# Shaping a minibinder for pectin acetylesterase

Let's begin with a tryptophan. It sits on a strand of our target, a flowering-plant pectin acetylesterase, offering a backbone to pair with and a broad ring to lean against.

Here is the target: MSKNISWGFPLVLCWVAAVDTNQGVEKSLDQKCVAKTEPSKCMFPQEFLKNIRTPVFLVNPAYDFWQIQHVLVPTSVDPDKSWAKCRLNIKECDAEQIKVLHGFRSSMMTAIGEFHQNKDGGMFIDSCYAHCQTVMSVTWHSLTSPRIENKTIAESVGDWYFNRKPVKLIDCPYPCNPSCYNMNFT

And here is our starting minibinder, 65 residues long: VRRRSLVIVDHFFEGDELVVGATRYDAGRRSVAVRRLPWDATPEEVFDAQREVLRDIAPEVFGNL

Predicted starting complex, target first:
């Protein structure tokens, strides 16, 4: 029963760190984590985030297409190819597929739930069908960039990094954010 | 006041490769470390690559004295 989900989700997050340049260096995250727990657990967010020594800002869409394609519904578990259109364009997902994607969002929120309590951390988790939104200027900060509470990712990171105010921005479930640029691979 | 750096950790597709990267901003300087993986890399492989790029340009993320 609990064995099927004992490790949580293997989330490979996109994130930002604020690093003091005068800090020394010691054992790596994996060495400390491996010494104290099962090695496979070290990639899960609830363990990974505990071992980060610097303030972290999470920038990860709740409907990350890379994780959906590689973790949730890889082709190996979809022999009938019923997810093929949905994976390429979230607008092609039927109601049952959207329900599965909402479950994925919920699992992500659970996996990072402990981090949400971290007063030094920040979050910008939108409902866009996207991947790491820090790479492209169109998702980072532009007239057309995704916004939560009228803030872009860049503005939110700035508010957090310069200690202007706490930032914990989380969107409602898809579809809810008209500012999203949802990836379409068709 | 201590000097602070911003480190961005992400991964993205570039052609048929998955590029795992970290970008560090220090007082106007920009440094980048990357590892290139097949497009079908597993989450474990991506996580390992993230640790590698962070060791290269931002080992401070993991450790203190």
């Amino acid at each position: 029963m609990s064995k099927n989900i004992s490790w949580g989700f293997p989330l490979v997050l996109c994130w930002v760190a604020a690093v003091d340049t005068n800090q020394g260096v010691e054992k790596s995250l994996d060495q400390k984590c491996v010494a104290k727990t099962e090695p496979s657990k070290c990639m899960f967010p609830q363990e990974f985030l505990k071992n980060i020594r610097t303030p972290v800002f999470l920038v990860n869409p709740a409907y990350d297409f890379w994780q959906i394609q590689h973790v949730l519904v890889p082709t190996s578990v979809d022999p009938d190819k019923s997810w093929a259109k949905c994976r390429l364009n979230i607008k092609e997902c039927d109601a049952e597929q959207i329900k599965v994607l909402h479950g994925f969002r919920s699992s992500m929120m659970t996996a990072i739930g402990e981090f949400h309590q971290n007063k030094d951390g920040g979050m910008f988790i939108d409902s866009c069908y996207a991947h790491c939104q820090t790479v492209m200027s169109v998702t980072w900060h532009s007239l057309t960039s995704p916004r939560i509470e009228n803030k872009t990712i860049a503005e939110s990171v700035g508010d957090w990094y310069f200690n202007r105010k706490p930032v914990k921005l989380i969107d409602c479930p898809y579809p809810c954010n008209p500012s999203c640029y949802n990836m379409n691979f068709t | 006041v201590r000097r602070r750096s911003l480190v961005i950790v992400d991964h993205f597709f570039e052609g048929d490769e998955l590029v795992v990267g970290a970008t560090r901003y220090d007082a106007g300087r920009r440094s980048v470390a990357v590892r290139r993986l097949p497009w079908d890399a597993t989450p474990e492989e991506v996580f390992d690559a993230q640790r590698e790029v962070l060791r290269d340009i931002a080992p401070e993320v993991f450790g203190n004295l």

The structures are computed, and each verdict on binding is a prediction drawn from them, never a measurement.

That tryptophan is the target's W15. The binder's first strand pairs with the target's W15 and A17, its first helix lies against target residues M43, F48 and W66, and its second helix reaches back to W15. Each variant mutates the best design so far, which we'll call the template.

## 1. R3S + D10Y

For the R3S + D10Y variant, we'd expect binding on par with the template's. Serine in the binder's opening loop keeps the backbone pairing with target T21. On the first strand, tyrosine still touches target V135 but gives up aspartate's hydrogen bond to T134, so that bond seems dispensable here. We keep the template.

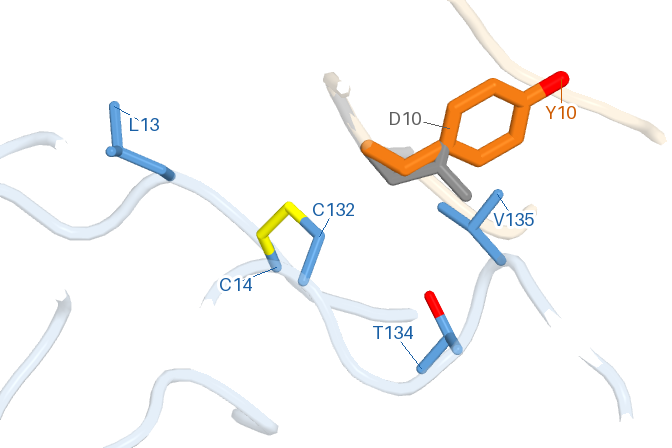
D10Y, with the old side chain gray, the new one orange, and target residues including C132, T134 and V135 blue. In every panel, a dashed line is a polar contact in that particular model; the text follows the consensus of the predictions, so the two can differ.

## 2. V7E + I8Q + F47M

Here V7E + I8Q + F47M sharply lowers predicted binding. In the template, strand residues V7 and I8 cover the target's V19, V16 and T134, while F47 on the first helix meets its C42, M43 and F48. The variant cannot be placed reliably. Making a greasy strand polar is a plausible cause, though we can't separate the mutations.

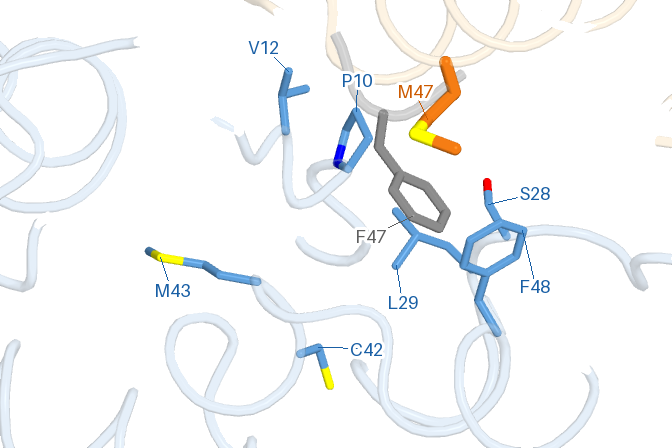
F47M, with target residues including C42, M43 and F48.

## 3. L6R + F62L

Where does L6R + F62L leave us? Predicted affinity falls far below the template's. Binder L6 normally nestles against target V16 and Y161, and F62, on the second helix, against target L29. No dependable structure emerges, so we can only suspect that arginine's charge is unwelcome on that nonpolar patch.

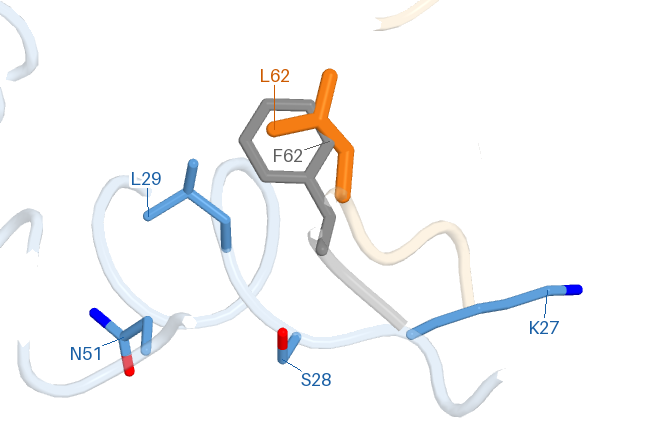
F62L, with target residues K27, S28, L29 and N51.

## 4. R51H + R55K + L65I

For modelled binding, R51H + R55K + L65I is inconsequential. On the first helix, histidine trades a salt bridge with target D30 for contact with M43, and position 55 remains unengaged. The binder shifts, and its terminal isoleucine finds the target's L29, V34 and M43. Gains and losses may simply cancel, and the template stands.

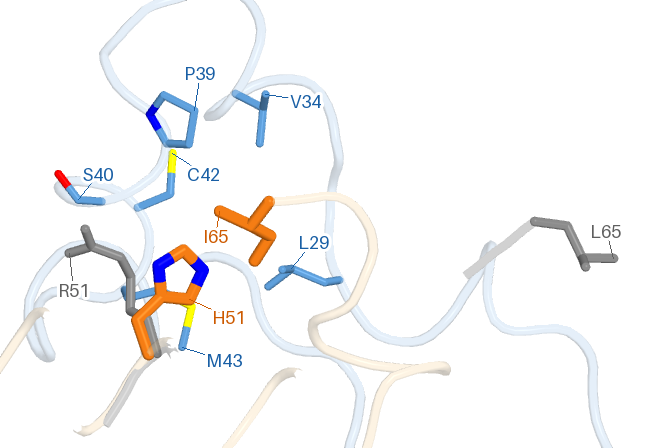
L65I and R51H, with the old binder overlaid on the new pose, near target L29, V34 and M43.

## 5. R2P + F12R + N64A

With R2P + F12R + N64A, we'd expect weaker binding than the template's. Proline in the opening loop settles against target D20, and position 64 on the second helix still only grazes the surface. Arginine keeps phenylalanine's contact with target V135, although nearby binder D10 loses its hydrogen bond. Variant 1 tolerates that loss, so the contacts don't explain this well.

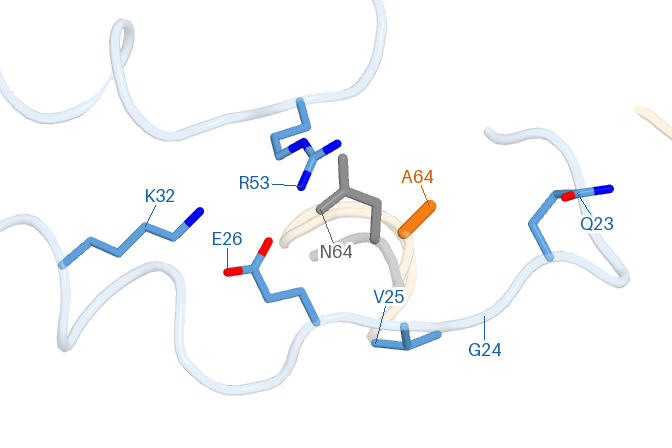
N64A, with target residues including V25, E26 and R53.

## 6. V9E + H11L + P43L

Here V9E + H11L + P43L lowers computed binding drastically, leaving no trustworthy arrangement to inspect. Consider what the originals do. Binder V9 lies against our tryptophan, H11 hydrogen-bonds to target V12 and H131, and P43 on the first helix rests on target W66 and V71. Putting charge against the ring or removing histidine's polar atoms could each be costly.

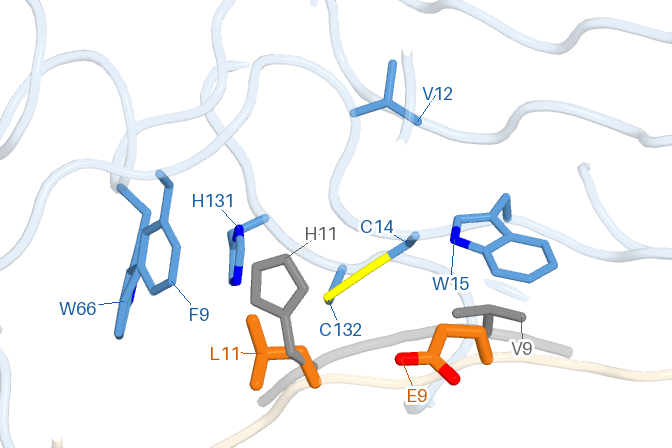
H11L and V9E, with target residues including W15, W66 and H131.

## 7. D26E + L65F

The status of D26E + L65F is that predicted affinity is retained. On the second strand, either acid merely brushes target T21. At the binder's tail, phenylalanine picks up target L29, so once again extra contact there comes without a net gain. Neither mutation is carried forward.

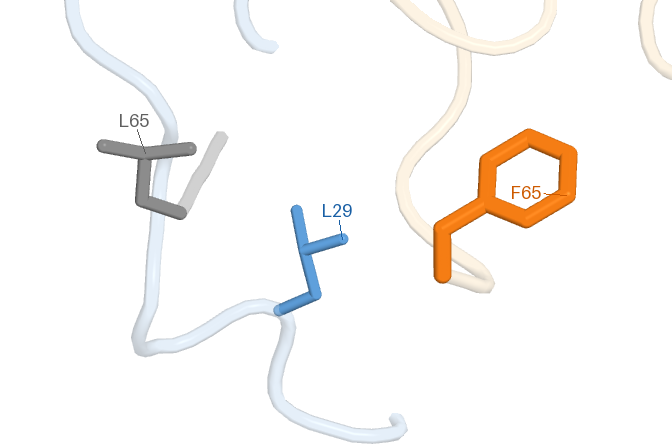
L65F beside target L29, with the old binder overlaid on the new pose.

## 8. L6F + F47H + G63A

For binding to the target, L6F + F47H + G63A is predicted to be very harmful. Histidine hydrogen-bonds to the target backbone at L11 and M43 but leaves C42 and F48, and alanine on the second helix makes only glancing contact. Phenylalanine keeps leucine's partners, yet binder I8 loses target V16 and binder R3 loses target T21. Perhaps the larger ring disturbs the strand's fit.

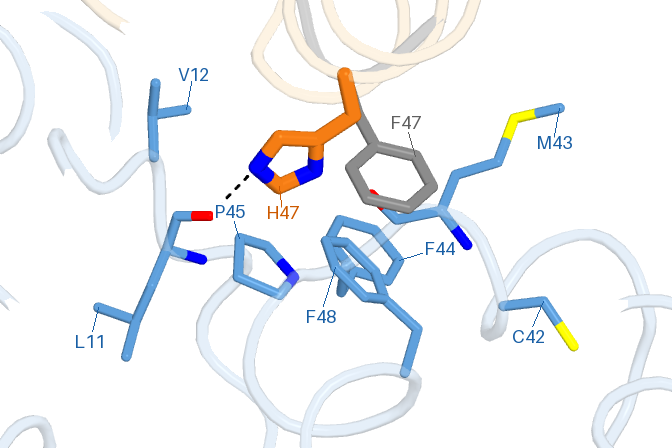
F47H, with target residues including L11, V12, M43 and P45.

## 9. L6F + I8E + D40P

For L6F + I8E + D40P, we'd expect much weaker binding than the template's. The binder's loop residue D40 only skims target H70, whereas L6 and I8 both press on target V16. With no credible structure for the variant, our best guess is that added bulk and charge spoil that face of the strand.

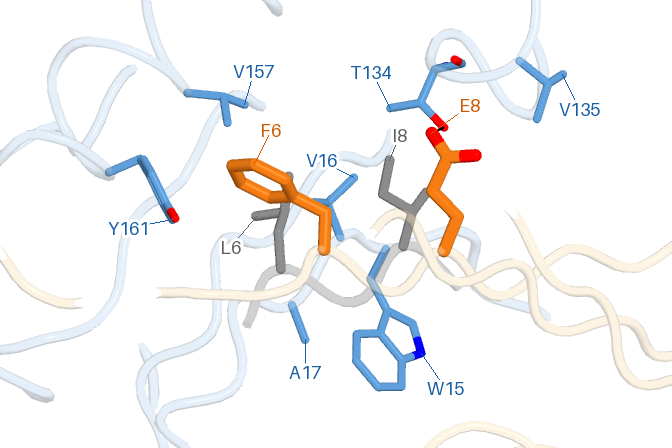
L6F and I8E, with target residues including V16, T134 and Y161.

## 10. L6F + R24A

Here L6F + R24A lowers predicted binding. Alanine removes the second strand's faint contact with target V19 and T21. Phenylalanine again touches target V16 and Y161, but the binder shifts and its R3 loses its hydrogen bonds to T21. The echo of variant 8 points toward the ring, although L6F is never tested alone. Our template is still the starting design.

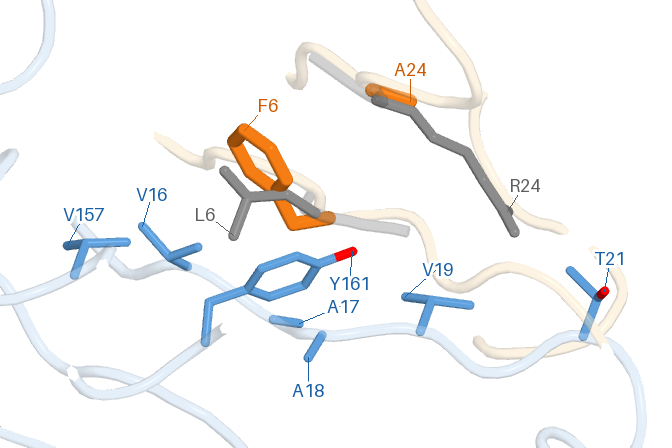
L6F and R24A, with target residues including V16, V19, T21 and Y161.

## 11. S5P + V61I

And the status of S5P + V61I? Predicted affinity improves, and this becomes the template. Proline, just ahead of the first strand, preserves serine's backbone bond to target V19 while laying its ring against V19 and T21. On the second helix, isoleucine keeps target W15 and I52 and adds V19 and T54, though a backbone bond to R53 goes as the binder shifts. Either mutation may help by covering more nonpolar surface.

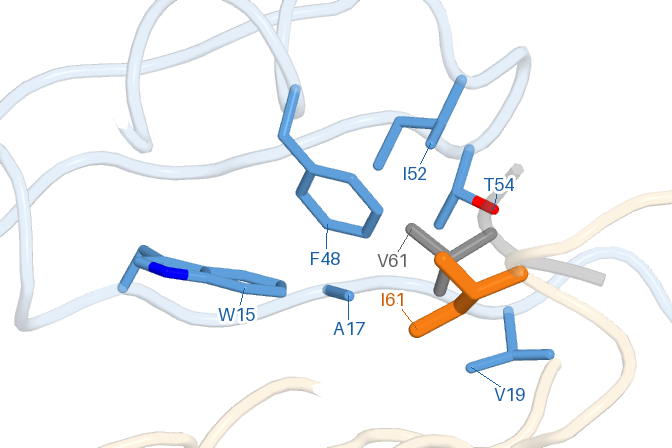
V61I, with target residues including W15, V19, I52 and T54.

## 12. E44L + F47M + F62L

For modelled binding, E44L + F47M + F62L is beneficial, and we carry all three forward. On the first helix, a scarcely engaged glutamate becomes a leucine touching target F44. Methionine keeps target M43 and exchanges P45 and F48 for P10, V12 and F44. Binder position 62 largely lets go, so the gain plausibly comes from the hydrophobic contacts around F44.

Notice that F47M and F62L also appear in variants 2 and 3. That strengthens our suspicion of the strand mutations accompanying them there.

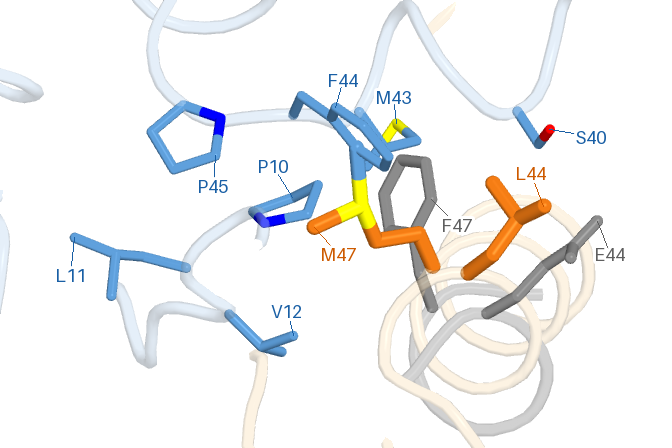
F47M and E44L, with target residues including P10, V12, M43 and F44.

## 13. W39R + G63P

With W39R + G63P, we'd expect binding to be weaker than the new template's. The binder's loop tryptophan rests against target H70 and bonds to it through the backbone, while arginine hardly reaches it. Proline gains target F48 but may strain the second helix. Either could account for the drop.

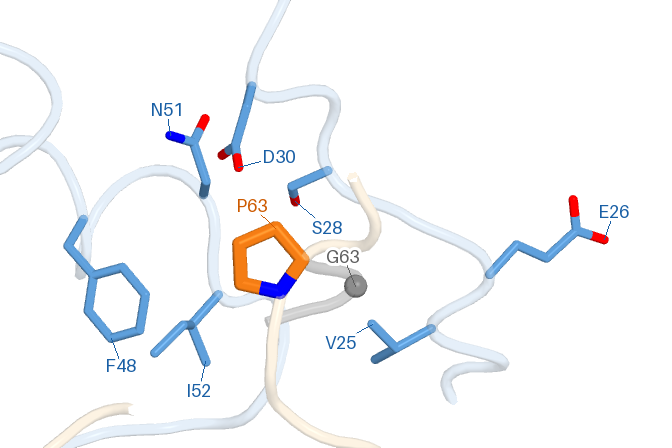
G63P, with target residues including V25, E26 and F48.

## 14. P59G + E60P

Here P59G + E60P lowers predicted binding steeply. Binder position 59 has no stable partner either way, and position 60 gives up target V19 for a passing touch of K27. Farther off, binder H11 loses target W66. Introducing a flexible glycine and moving the proline along probably reshapes the second helix. The template stays.

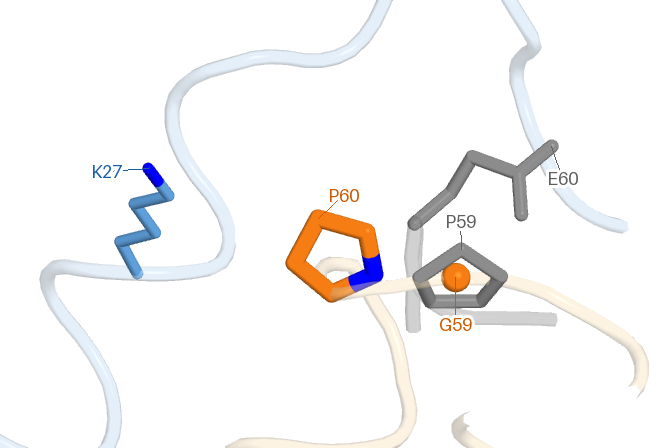
E60P and P59G near target K27, with the old binder overlaid on the new pose.

## 15. P5R + V9W + P43D

As for P5R + V9W + P43D, computed affinity is greatly diminished, and no reliable complex emerges. Each mutation replaces a compact nonpolar residue: P5 against target V19, V9 against target W15, and P43 against target W66 and V71. Charge or bulk presumably fits these places poorly, but we can't apportion the blame.

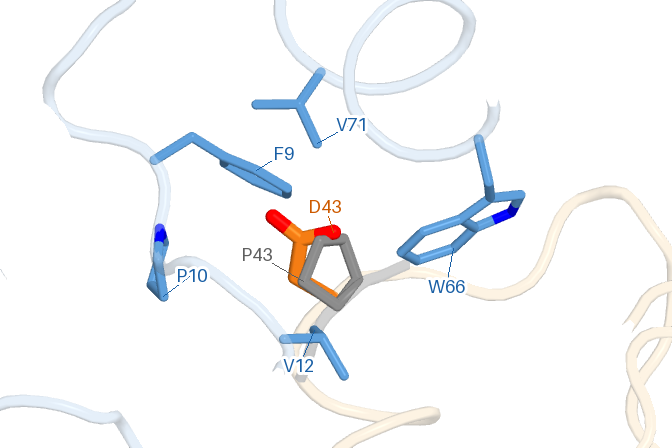
P43D, with the variant overlaid on the earlier pose, near target P10, W66 and V71.

## 16. F13P + M47Y + G63A

For binding to the target, F13P + M47Y + G63A is predicted to be beneficial, and we adopt it. Tyrosine lies against target V12, F44 and P45 and hydrogen-bonds to the backbone of L11, a setting that seems to suit a ring with a polar tip. Alanine gains a backbone bond to target S28, while proline on the first strand surrenders target F65 and W66.

It's tempting to credit the bond to L11. But variant 8 has one too, along with G63A, and fares badly, so context evidently matters.

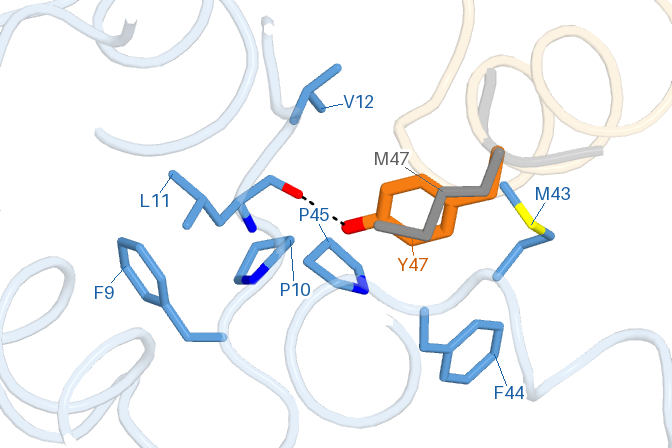
M47Y, with target residues including L11, V12, F44 and P45.

## 17. R3Y + N64T

For the R3Y + N64T variant, we'd expect weaker binding than the template's. Tyrosine in the opening loop keeps target F162 and adds Y161. Threonine bonds to target R53 and T54 but lacks asparagine's bond to S28. Meanwhile binder R51 and L65 lose target M43 and C42, respectively, and those losses may outweigh the gains.

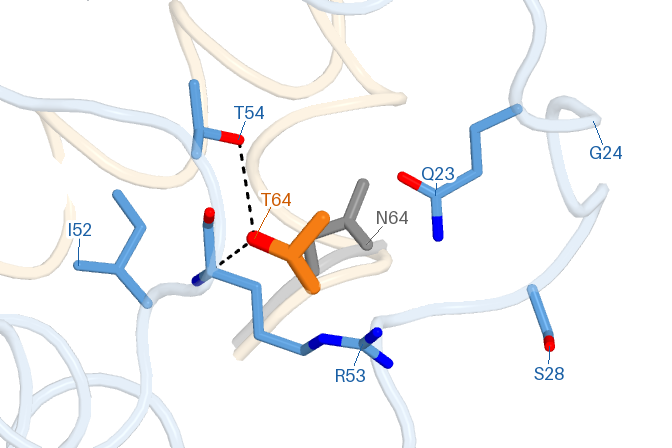
N64T, with target residues including S28, R53 and T54.

## What this target wants

Our best design is variant 16, predicted to bind far better than the start, with a confidently modelled interface. It carries S5P + F13P + E44L + F47Y + V61I + F62L + G63A.

Here is its sequence: VRRRPLVIVDHFPEGDELVVGATRYDAGRRSVAVRRLPWDATPLEVYDAQREVLRDIAPEILANL

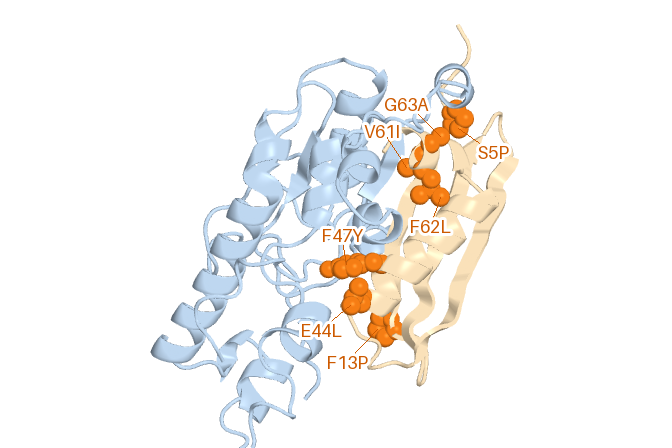
The whole final complex, with the target pale blue, the binder pale orange, and side chains that differ from the start as orange spheres.

So what do we take home? Because the mutations come in groups, these are inferences. The predictions favor a binder strand paired with the target's backbone at W15, A17 and V19, carrying modest hydrophobic side chains: proline at 5, leucine at 6, valines at 7 and 9, and isoleucine at 8. Binder H11 continues that interface by bonding to target H131.

Around the first helix, they favor tryptophan at 39 beside target H70, proline at 43 against target V71, leucine at 44 against target F44, and tyrosine at 47. On the second helix, they favor isoleucine at 61 over target W15, with alanine at 63 and asparagine at 64 bonding to target S28. Binder positions 26, 55 and 65 appear more forgiving.

They argue against charge or large rings in binder positions 5 through 9, charged replacements at 39 and 43, and new prolines in the second helix. The favored binder keeps its strand snug against that tryptophan and builds hydrophobic contact around it.